A glutamine on a helix of the target, an ArsR family transcriptional regulator from bacteria, offered a polar handle beside a patch of leucines, methionine and isoleucine. The binder designed against this site was a nanobody, numbered here sequentially along its chain, as is the target.

Target sequence: MKVKHLGQICVGPSISKAEIQKANKVLDKIEEIYEAETFLETLSGETRLKLVLLLQQMKELCVCDMADILGTSVSATSHQLKKLRDTNIVDTRRKSQTIYYSLKDKKKIDNILTTLNLL

Starting nanobody: QVQLVETGGGLVQAGGSLRLSCAASGNISSILAMGWFRQAPGKQRELVAAILISGITKYADSVKGRFTISRDNTKGSVYLQMNSLKPEDTAVYYCAAKSLRGDFTEYAYWGRGTQVTVSS

Computed backbone of the complex, before any changes:
């Protein structure tokens, strides 16, 4: 079978059946790919990335302190923290009348932030 | 929104010590990291030492074991204790800060610098 594309003629398949099977095994992890996409999308928000970095540095914080440090409203900060909790990036802990946020998997976050040169 | 003022530079003999101070003012609660950079004549500015709000420190290989960065949490002041100084440490030293209220990936706030001269 010949296919003309961008002035080139492709005769496919040009790779072996074994090479095709190897490539297909990489793609068998479709559920893991979707989970990774959701995780990366959540961290791609500037405010959410700042919150994650702050929680890595401070262990745990209440929403009011995080809002004050970032210079954002409590309402906006709480909205962003909900997104982080919904994707299992942060946990909450009640201490008296205050809810504290912390990273659920600090080691995973440390690795990512190090790779991004943010630590 | 953050102002940085360095003090403590000067002339010192090789093997001597100096302590640099950096006073921060303005929105200091938003500071993620503070650091010292240096620039010798004809060279690019380089990071010497940094301290994050967590207390984590980083050092250039050339100063490790000789320089110590520290922070006064209550005043937003940062210090660089420089021991066993060498002529190659001669440079203008700049205090710098990263803030969470701006582009937090870069040091956006800089002092005017203080001269450190180490004579042999």
């Amino acid at each position: 079978m010949k296919v003309k594309h961008l002035g080139q003629i492709c005769v496919g398949p040009s790779i072996s059946k074994a090479e095709i099977q190897k490539a297909n095994k990489v793609l068998d992890k479709i559920e893991e790919i979707y989970e990774a996409e959701t995780f990366l999308e959540t961290l791609s928000g500037e405010t959410r990335l700042k919150l994650v970095l702050l929680l890595q540095q401070m262990k745990e914080l209440c929403v009011c302190d995080m809002a004050d440090i970032l210079g954002t409203s409590v309402s906006a900060t709480s909205h962003q923290l909900k997104k982080l909790r919904d994707t299992n990036i942060v946990d909450t802990r009640r201490k008296s009348q205050t809810i504290y946020y912390s990273l659920k998997d600090k080691k995973k976050i440390d690795n990512i932030l190090t790779t991004l040169n943010l630590l | 929104q953050v102002q940085l003022v360095e003090t403590g530079g000067g002339l010192v003999q090789a093997g001597g010590s100096l302590r640099l101070s950096c006073a921060a003012s303005g929105n200091i609660s938003s500071i993620l990291a503070m650091g010292w950079f240096r620039q010798a004549p004809g060279k690019q500015r380089e990071l010497v030492a940094a301290i994050l709000i967590s207390g984590i420190t980083k050092y250039a290989d050339s100063v490790k074991g000789r320089f110590t960065i520290s922070r006064d949490n209550t005043k937003g002041s940062v210090y660089l204790q420089m021991n066993s100084l060498k002529p190659e440490d001669t440079a203008v030293y700049y205090c710098a800060a990263k803030s969470l209220r701006g582009d937090f990936t870069e040091y956006a706030y800089w002092g005017r610098g203080t001269q450190v001269t180490v004579s042999s």

All structures and binding effects below were computed, and none has been checked by experiment.

At the start, that glutamine, Gln57, met the binder's CDR2 and Leu32 of CDR1. CDR3 lay against target Lys50, nearby leucines and the stretch from Asp68 to Gly71. Each variant was built on the incumbent, the best design up to then, and compared with it.

## Variant 1: position 29

The first replacement was serine 29 to tyrosine in CDR1, where the serine only grazed target Ile69. The variant was predicted to bind worse and was dropped. No reliable binding arrangement emerged, so the ring could not be assigned contacts or a specific fault.

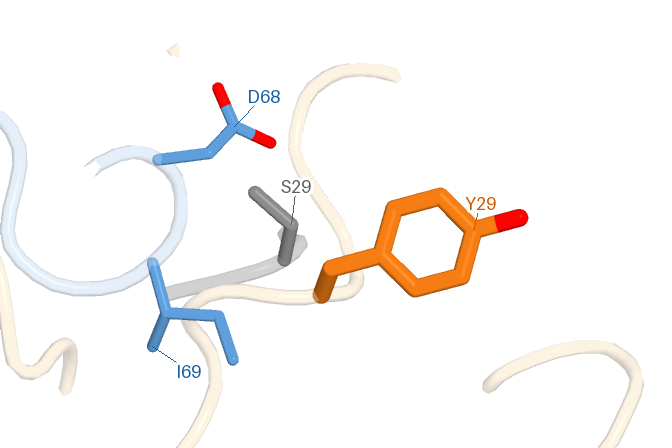
Binder serine 29 to tyrosine near target Asp68 and Ile69, with the old side chain gray, the new one orange and target residues blue. Dashes in these pictures mark polar contacts in a single prediction; only those that persist from model to model count as bonds in the text.

## Variant 2: position 56

Isoleucine 56 to leucine altered a CDR2 residue with no lasting target contact. Predicted binding was essentially unchanged, and the incumbent stayed. Leucine made no consistent contact either, so exchanging these similar hydrophobic side chains probably left the interface alone.

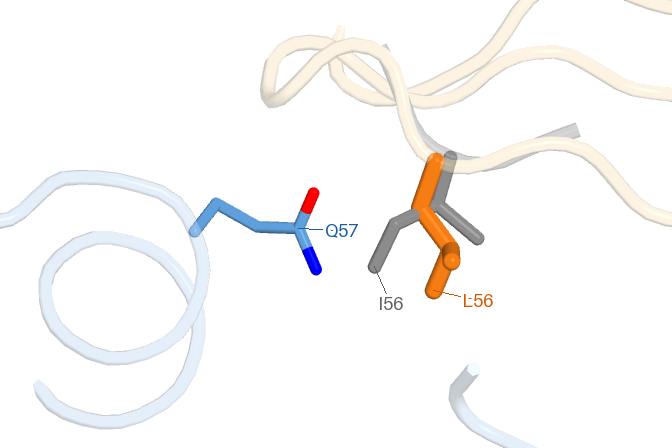
Binder isoleucine 56 to leucine near target Gln57.

## Variant 3: positions 54 and 101

This variant combined serine 54 to asparagine with arginine 101 to threonine. In CDR2, Ser54 had packed against target Gln57 and hydrogen-bonded to it through both backbone and side chain. In CDR3, Arg101 had bonded to the backbone of target Asp68 and rested on Leu70 and Gly71.

The pair was predicted to impair binding and was not kept. The binder's placement became uncertain. Threonine lacks arginine's reach, but either replacement could have been responsible.

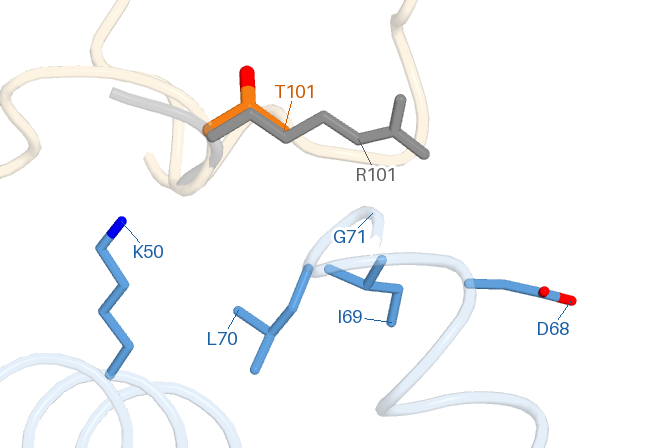
Binder arginine 101 to threonine with target Lys50, Asp68, Ile69, Leu70 and Gly71.

## Variant 4: position 54

Serine 54 to methionine changed the same partner of target Gln57, this time alone. It was expected to hurt binding, and serine remained. No dependable complex was obtained. Methionine is longer and has no hydroxyl, which may have suited this close polar contact poorly.

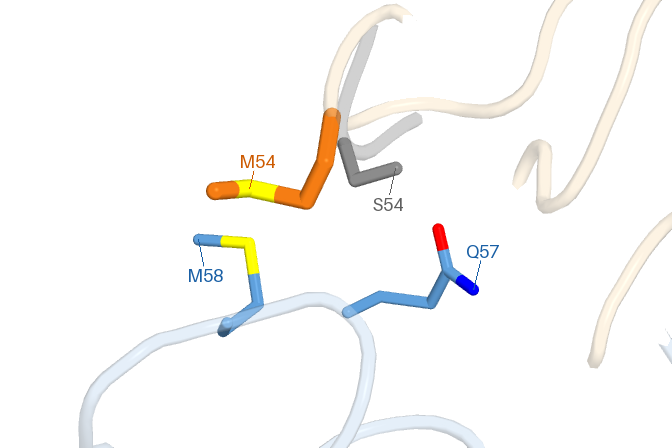
Binder serine 54 to methionine beside target Gln57 and Met58.

## Variant 5: positions 54 and 105

Serine 54 to asparagine, at the contact with target Gln57, was paired with threonine 105 to isoleucine, at a CDR3 residue that brushed target Leu118. The predicted effect was negative, and both were discarded. The new contacts could not be resolved. All the replacements of Ser54 so far were larger, suggesting limited room, although asparagine was never tested alone.

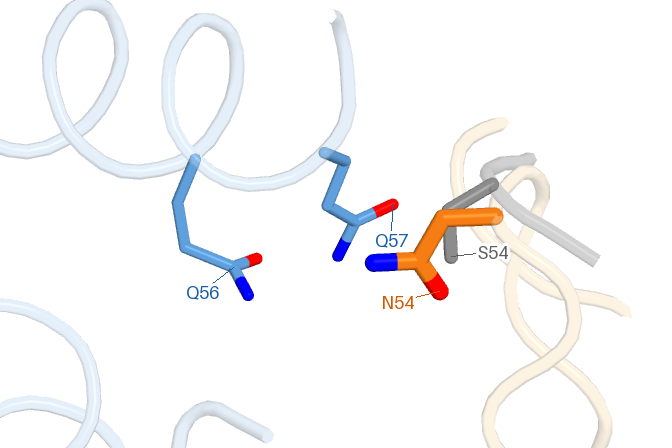
Binder serine 54 to asparagine near target Gln56 and Gln57.

## Variant 6: position 29

Serine 29 to proline revisited the faint contact with target Ile69. Binding was predicted to stay about level, so the incumbent was retained. Proline had no persistent partner. Binder Ser30 gained packing against Ile69 while binder Leu100 lost its packing against target Lys50, changes that may have offset each other.

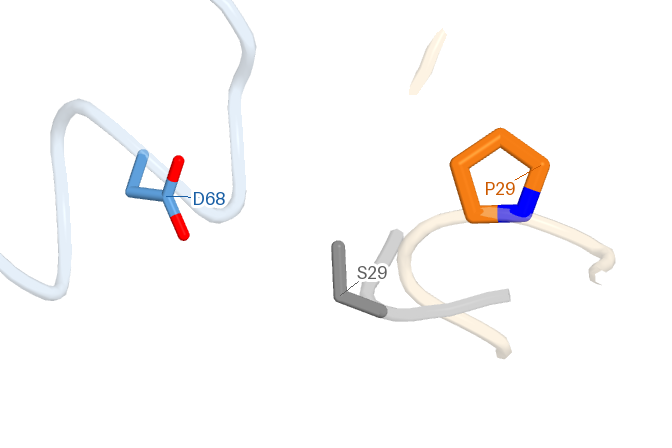
Binder serine 29 to proline near target Asp68.

## Variant 7: position 30

Serine 30 to threonine modified a CDR1 residue that hydrogen-bonded to the backbone of target Ile69. This was predicted to diminish binding and was set aside. The binder had no well-defined position. Threonine keeps the hydroxyl, so its extra methyl group may have crowded the contact or altered the loop's shape.

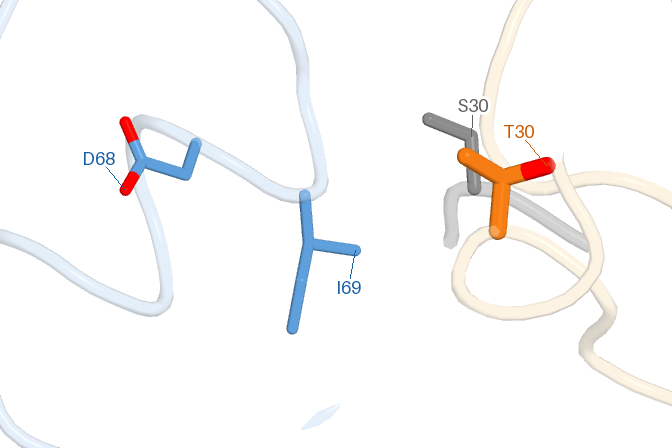
Binder serine 30 to threonine beside target Asp68 and Ile69.

## Variant 8: positions 56 and 102

Isoleucine 56 to valine accompanied glycine 102 to phenylalanine. Ile56 had no regular partner, whereas the backbone of Gly102 in CDR3 hydrogen-bonded to target Lys50. Worse binding was predicted, and neither was adopted. The complex was too uncertain to read. Glycine allows backbone turns that phenylalanine resists, making it a plausible cause, though the two effects were not separated.

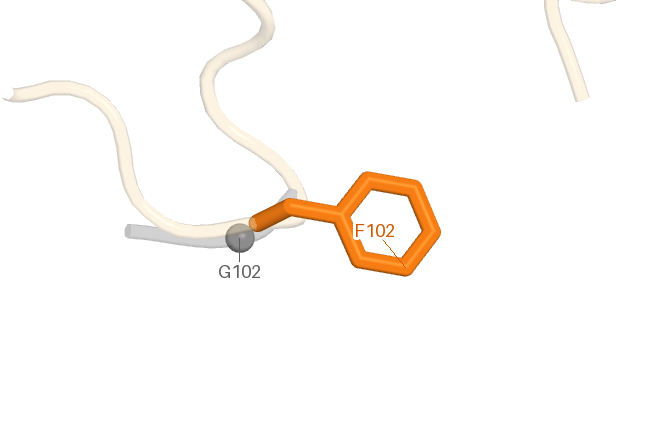
Binder glycine 102 to phenylalanine, with no target residue close enough to be drawn.

## Variant 9: position 33

Alanine 33 to valine enlarged a CDR1 residue that had no sustained contact with the target. It was predicted to boost binding greatly, and the variant became the incumbent. Valine made no sustained contact either, so direct interactions did not explain the gain. Its branched side chain may have filled space within the nanobody and steadied the binding loops.

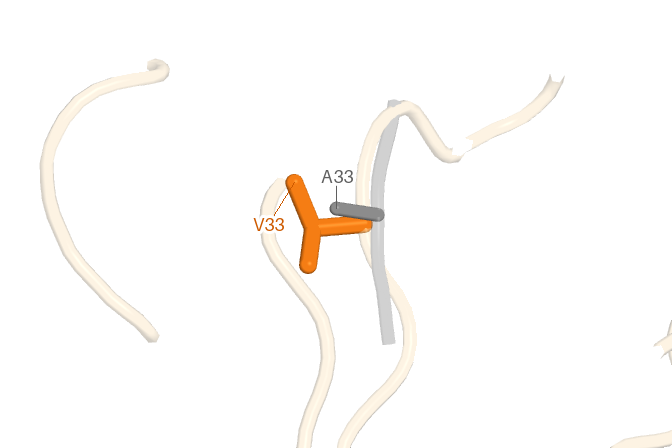
Binder alanine 33 to valine, with no target residue near enough to be shown.

## Variant 10: positions 54 and 100

With Val33 in place, serine 54 to glutamine was combined with leucine 100 to serine. Ser54 still bonded to target Gln57. Leu100 in CDR3 packed against target Lys50, Leu54 and Leu70, and its backbone hydrogen-bonded to Lys50.

The variant was predicted to bind far worse and was abandoned. It yielded no trustworthy structure. Serine could hardly have covered the hydrophobic surface that leucine did, but a larger residue at binder position 54 may also have contributed.

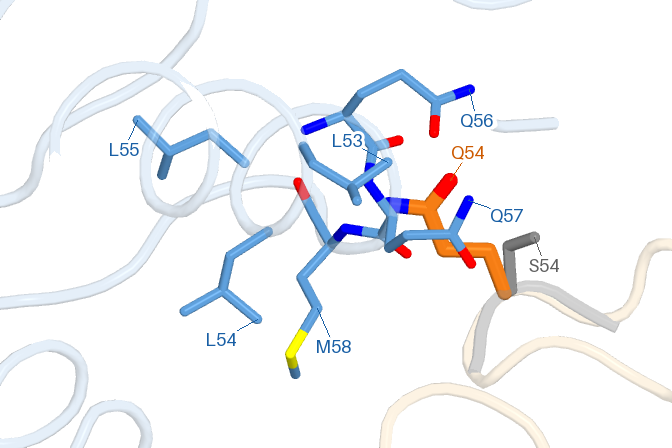
Binder serine 54 to glutamine, laid onto the earlier design's pose, with target residues Leu53 through Met58.

## Variant 11: positions 29 and 53

Serine 29 to tyrosine was joined by isoleucine 53 to glutamine. Ser29 had lightly touched target Asp68 and Ile69. Ile53 in CDR2 had packed against target Gln57 and Met58, with a backbone hydrogen bond to Gln57. Together they were predicted to improve binding, and both entered the new incumbent alongside Val33.

The binder shifted on the target. Tyr29 packed against target Met58 and Ile69, while Gln53 hydrogen-bonded to target Gln56 and the backbone of target Leu53, and lay against Gln57. Binder Asn27 took over from Ser30 in bonding to the Ile69 backbone. Binder Val33 reached target Leu119, binder Leu52 traded Gln57 for Leu118, and binder Ser54 lost its backbone bond to Gln57.

The ring apparently covered hydrophobic surface while the amide found polar partners. Neither can take sole credit. Since Tyr29 alone had been unfavorable in the starting design, its value probably depended on Gln53, Val33 or both.

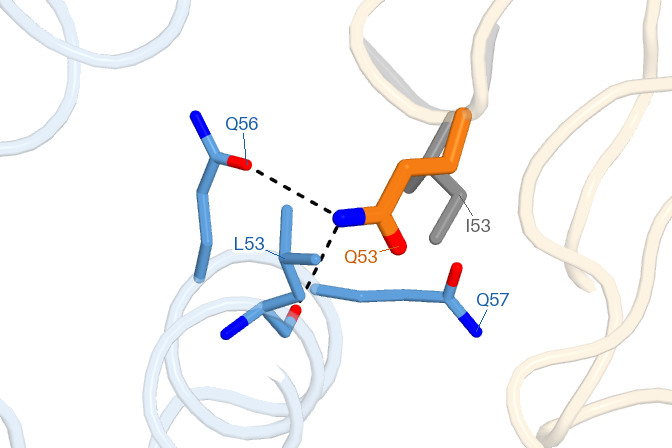
Binder isoleucine 53 to glutamine, the old binder laid onto the new pose, with target Leu53, Gln56 and Gln57.

## Variant 12: position 30

Serine 30 to phenylalanine changed a residue that now only skimmed target Ile69. The predicted effect was strongly negative, and serine stayed. No convincing binding mode was found. Like the earlier threonine result, this suggested that the position tolerated added bulk poorly, even when it made little contact.

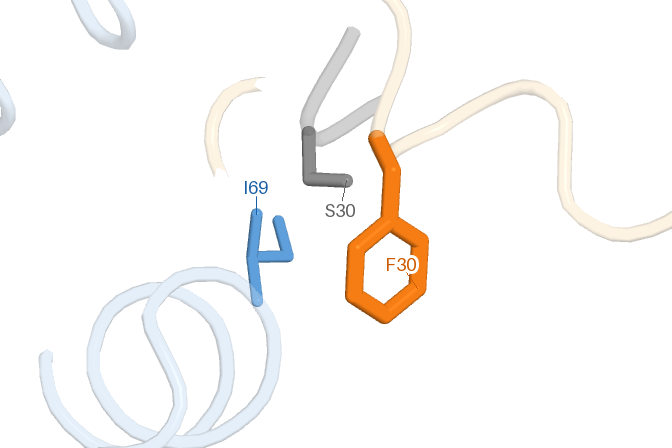
Binder serine 30 to phenylalanine near target Ile69.

## Variant 13: position 52

Leucine 52 to arginine affected the CDR2 residue lying against target Leu118 and Leu119. It was expected to hurt binding severely and was rejected. The binder could not be placed with confidence. A charged side chain was probably a poor match for these leucines.

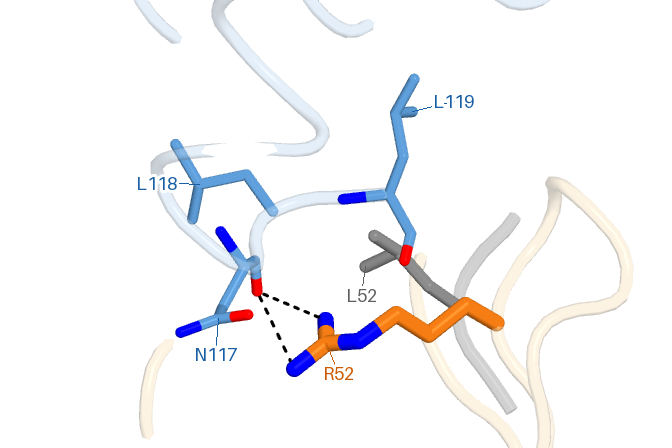
Binder leucine 52 to arginine with target Asn117, Leu118 and Leu119.

## Variant 14: positions 52 and 104

Leucine 52 to glycine came with phenylalanine 104 to tyrosine. Leu52 had covered target Leu118 and Leu119, and Phe104 in CDR3 had rested on target Lys50. The pair was predicted to diminish binding sharply, leaving the incumbent in place. The geometry of the complex was unresolved. Glycine, like arginine, removed a hydrophobic partner for the leucines, which may account for the loss, although tyrosine's added hydroxyl could also have mattered.

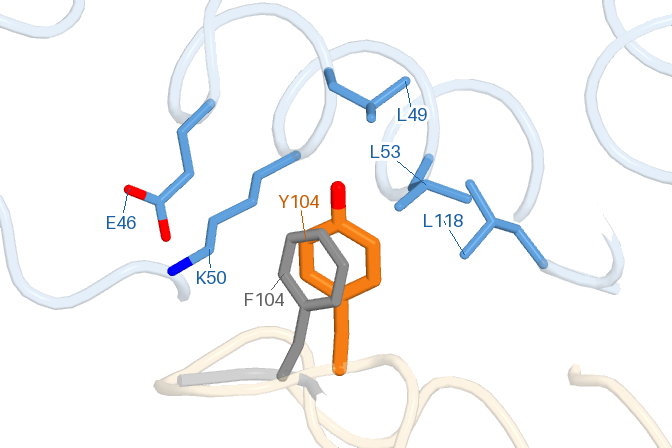
Binder phenylalanine 104 to tyrosine with target Glu46, Leu49, Lys50, Leu53 and Leu118.

## Variant 15: positions 29 and 57

Tyrosine 29 to glutamine was made together with threonine 57 to methionine. Tyr29 had packed against target Met58 and Ile69, and binder Thr57 in CDR2 had just reached target Leu119. Much worse binding was predicted, and neither was carried forward.

Gln29 only brushed Ile69, and Met57 remained marginal at Leu119. Binder Gln53 lost its bond to target Gln56, while binder Arg101 gained one to the Ile69 backbone and Phe104 gained packing on target Leu49. Losing the ring's packing was a likely cause, though it was not isolated.

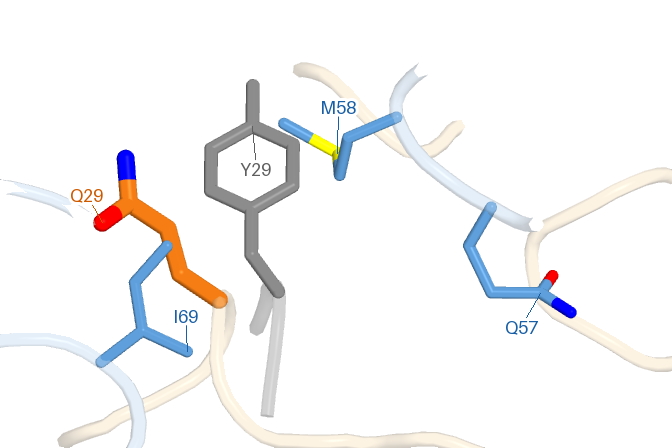
Binder tyrosine 29 to glutamine near target Gln57, Met58 and Ile69.

## Variant 16: position 29

Tyrosine 29 to phenylalanine removed only the hydroxyl from the ring against target Met58 and Ile69. This was predicted to impair binding greatly, and tyrosine was kept. No credible arrangement emerged. A ring alone seemed insufficient, but Tyr29 had shown no hydrogen bond to the target, so the contacts left the result unexplained.

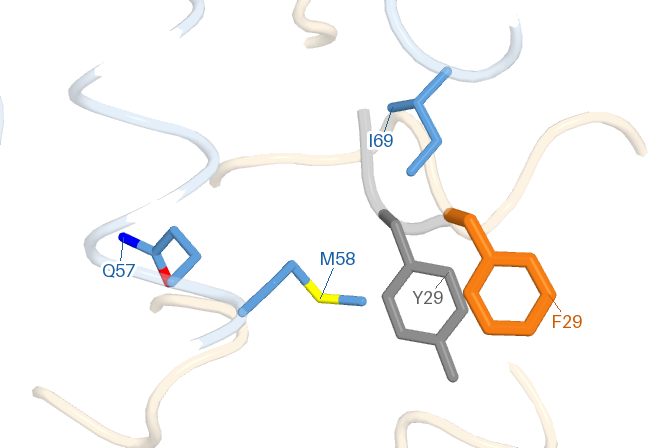
Binder tyrosine 29 to phenylalanine near target Gln57, Met58 and Ile69.

## The resulting design and the target's preferences

The best design was variant 11, carrying serine 29 to tyrosine, alanine 33 to valine and isoleucine 53 to glutamine. It was predicted to bind far better than the starting nanobody, with moderate confidence in the modeled interface.

Final nanobody: QVQLVETGGGLVQAGGSLRLSCAASGNIYSILVMGWFRQAPGKQRELVAAILQSGITKYADSVKGRFTISRDNTKGSVYLQMNSLKPEDTAVYYCAAKSLRGDFTEYAYWGRGTQVTVSS

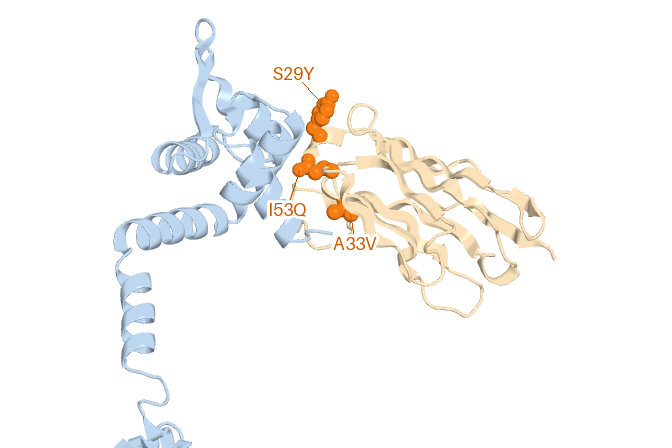
The whole final complex, with the target pale blue, the binder pale orange and side chains that differ from the start as orange spheres.

The predictions favored hydrophobic side chains over the target's leucines: binder Val33 and Leu52 at the Leu118 and Leu119 end, Leu32 on target Leu53, and Leu100 across target Leu53, Leu54 and Leu70. They favored tyrosine specifically over target Met58 and Ile69, in a binder that also had Val33 and a polar Gln53 beside target Gln56 and Gln57.

Other contacts were retained without being tested singly. Binder Asn27 and Arg101 bonded to the target backbone at Ile69 and Asp68, respectively, and binder Ile56 rested on target Thr114. Target Lys50 was held by the backbones of binder Leu100 and Gly102 and by the Phe104 ring.

The predictions argued against enlarging binder Ser30 or Ser54, placing a charge at position 52, or exchanging Tyr29 for phenylalanine. Stripping hydrophobic side chains from positions 29, 52 or 100, or adding bulk at Gly102, also looked unfavorable, though that evidence came only from paired replacements.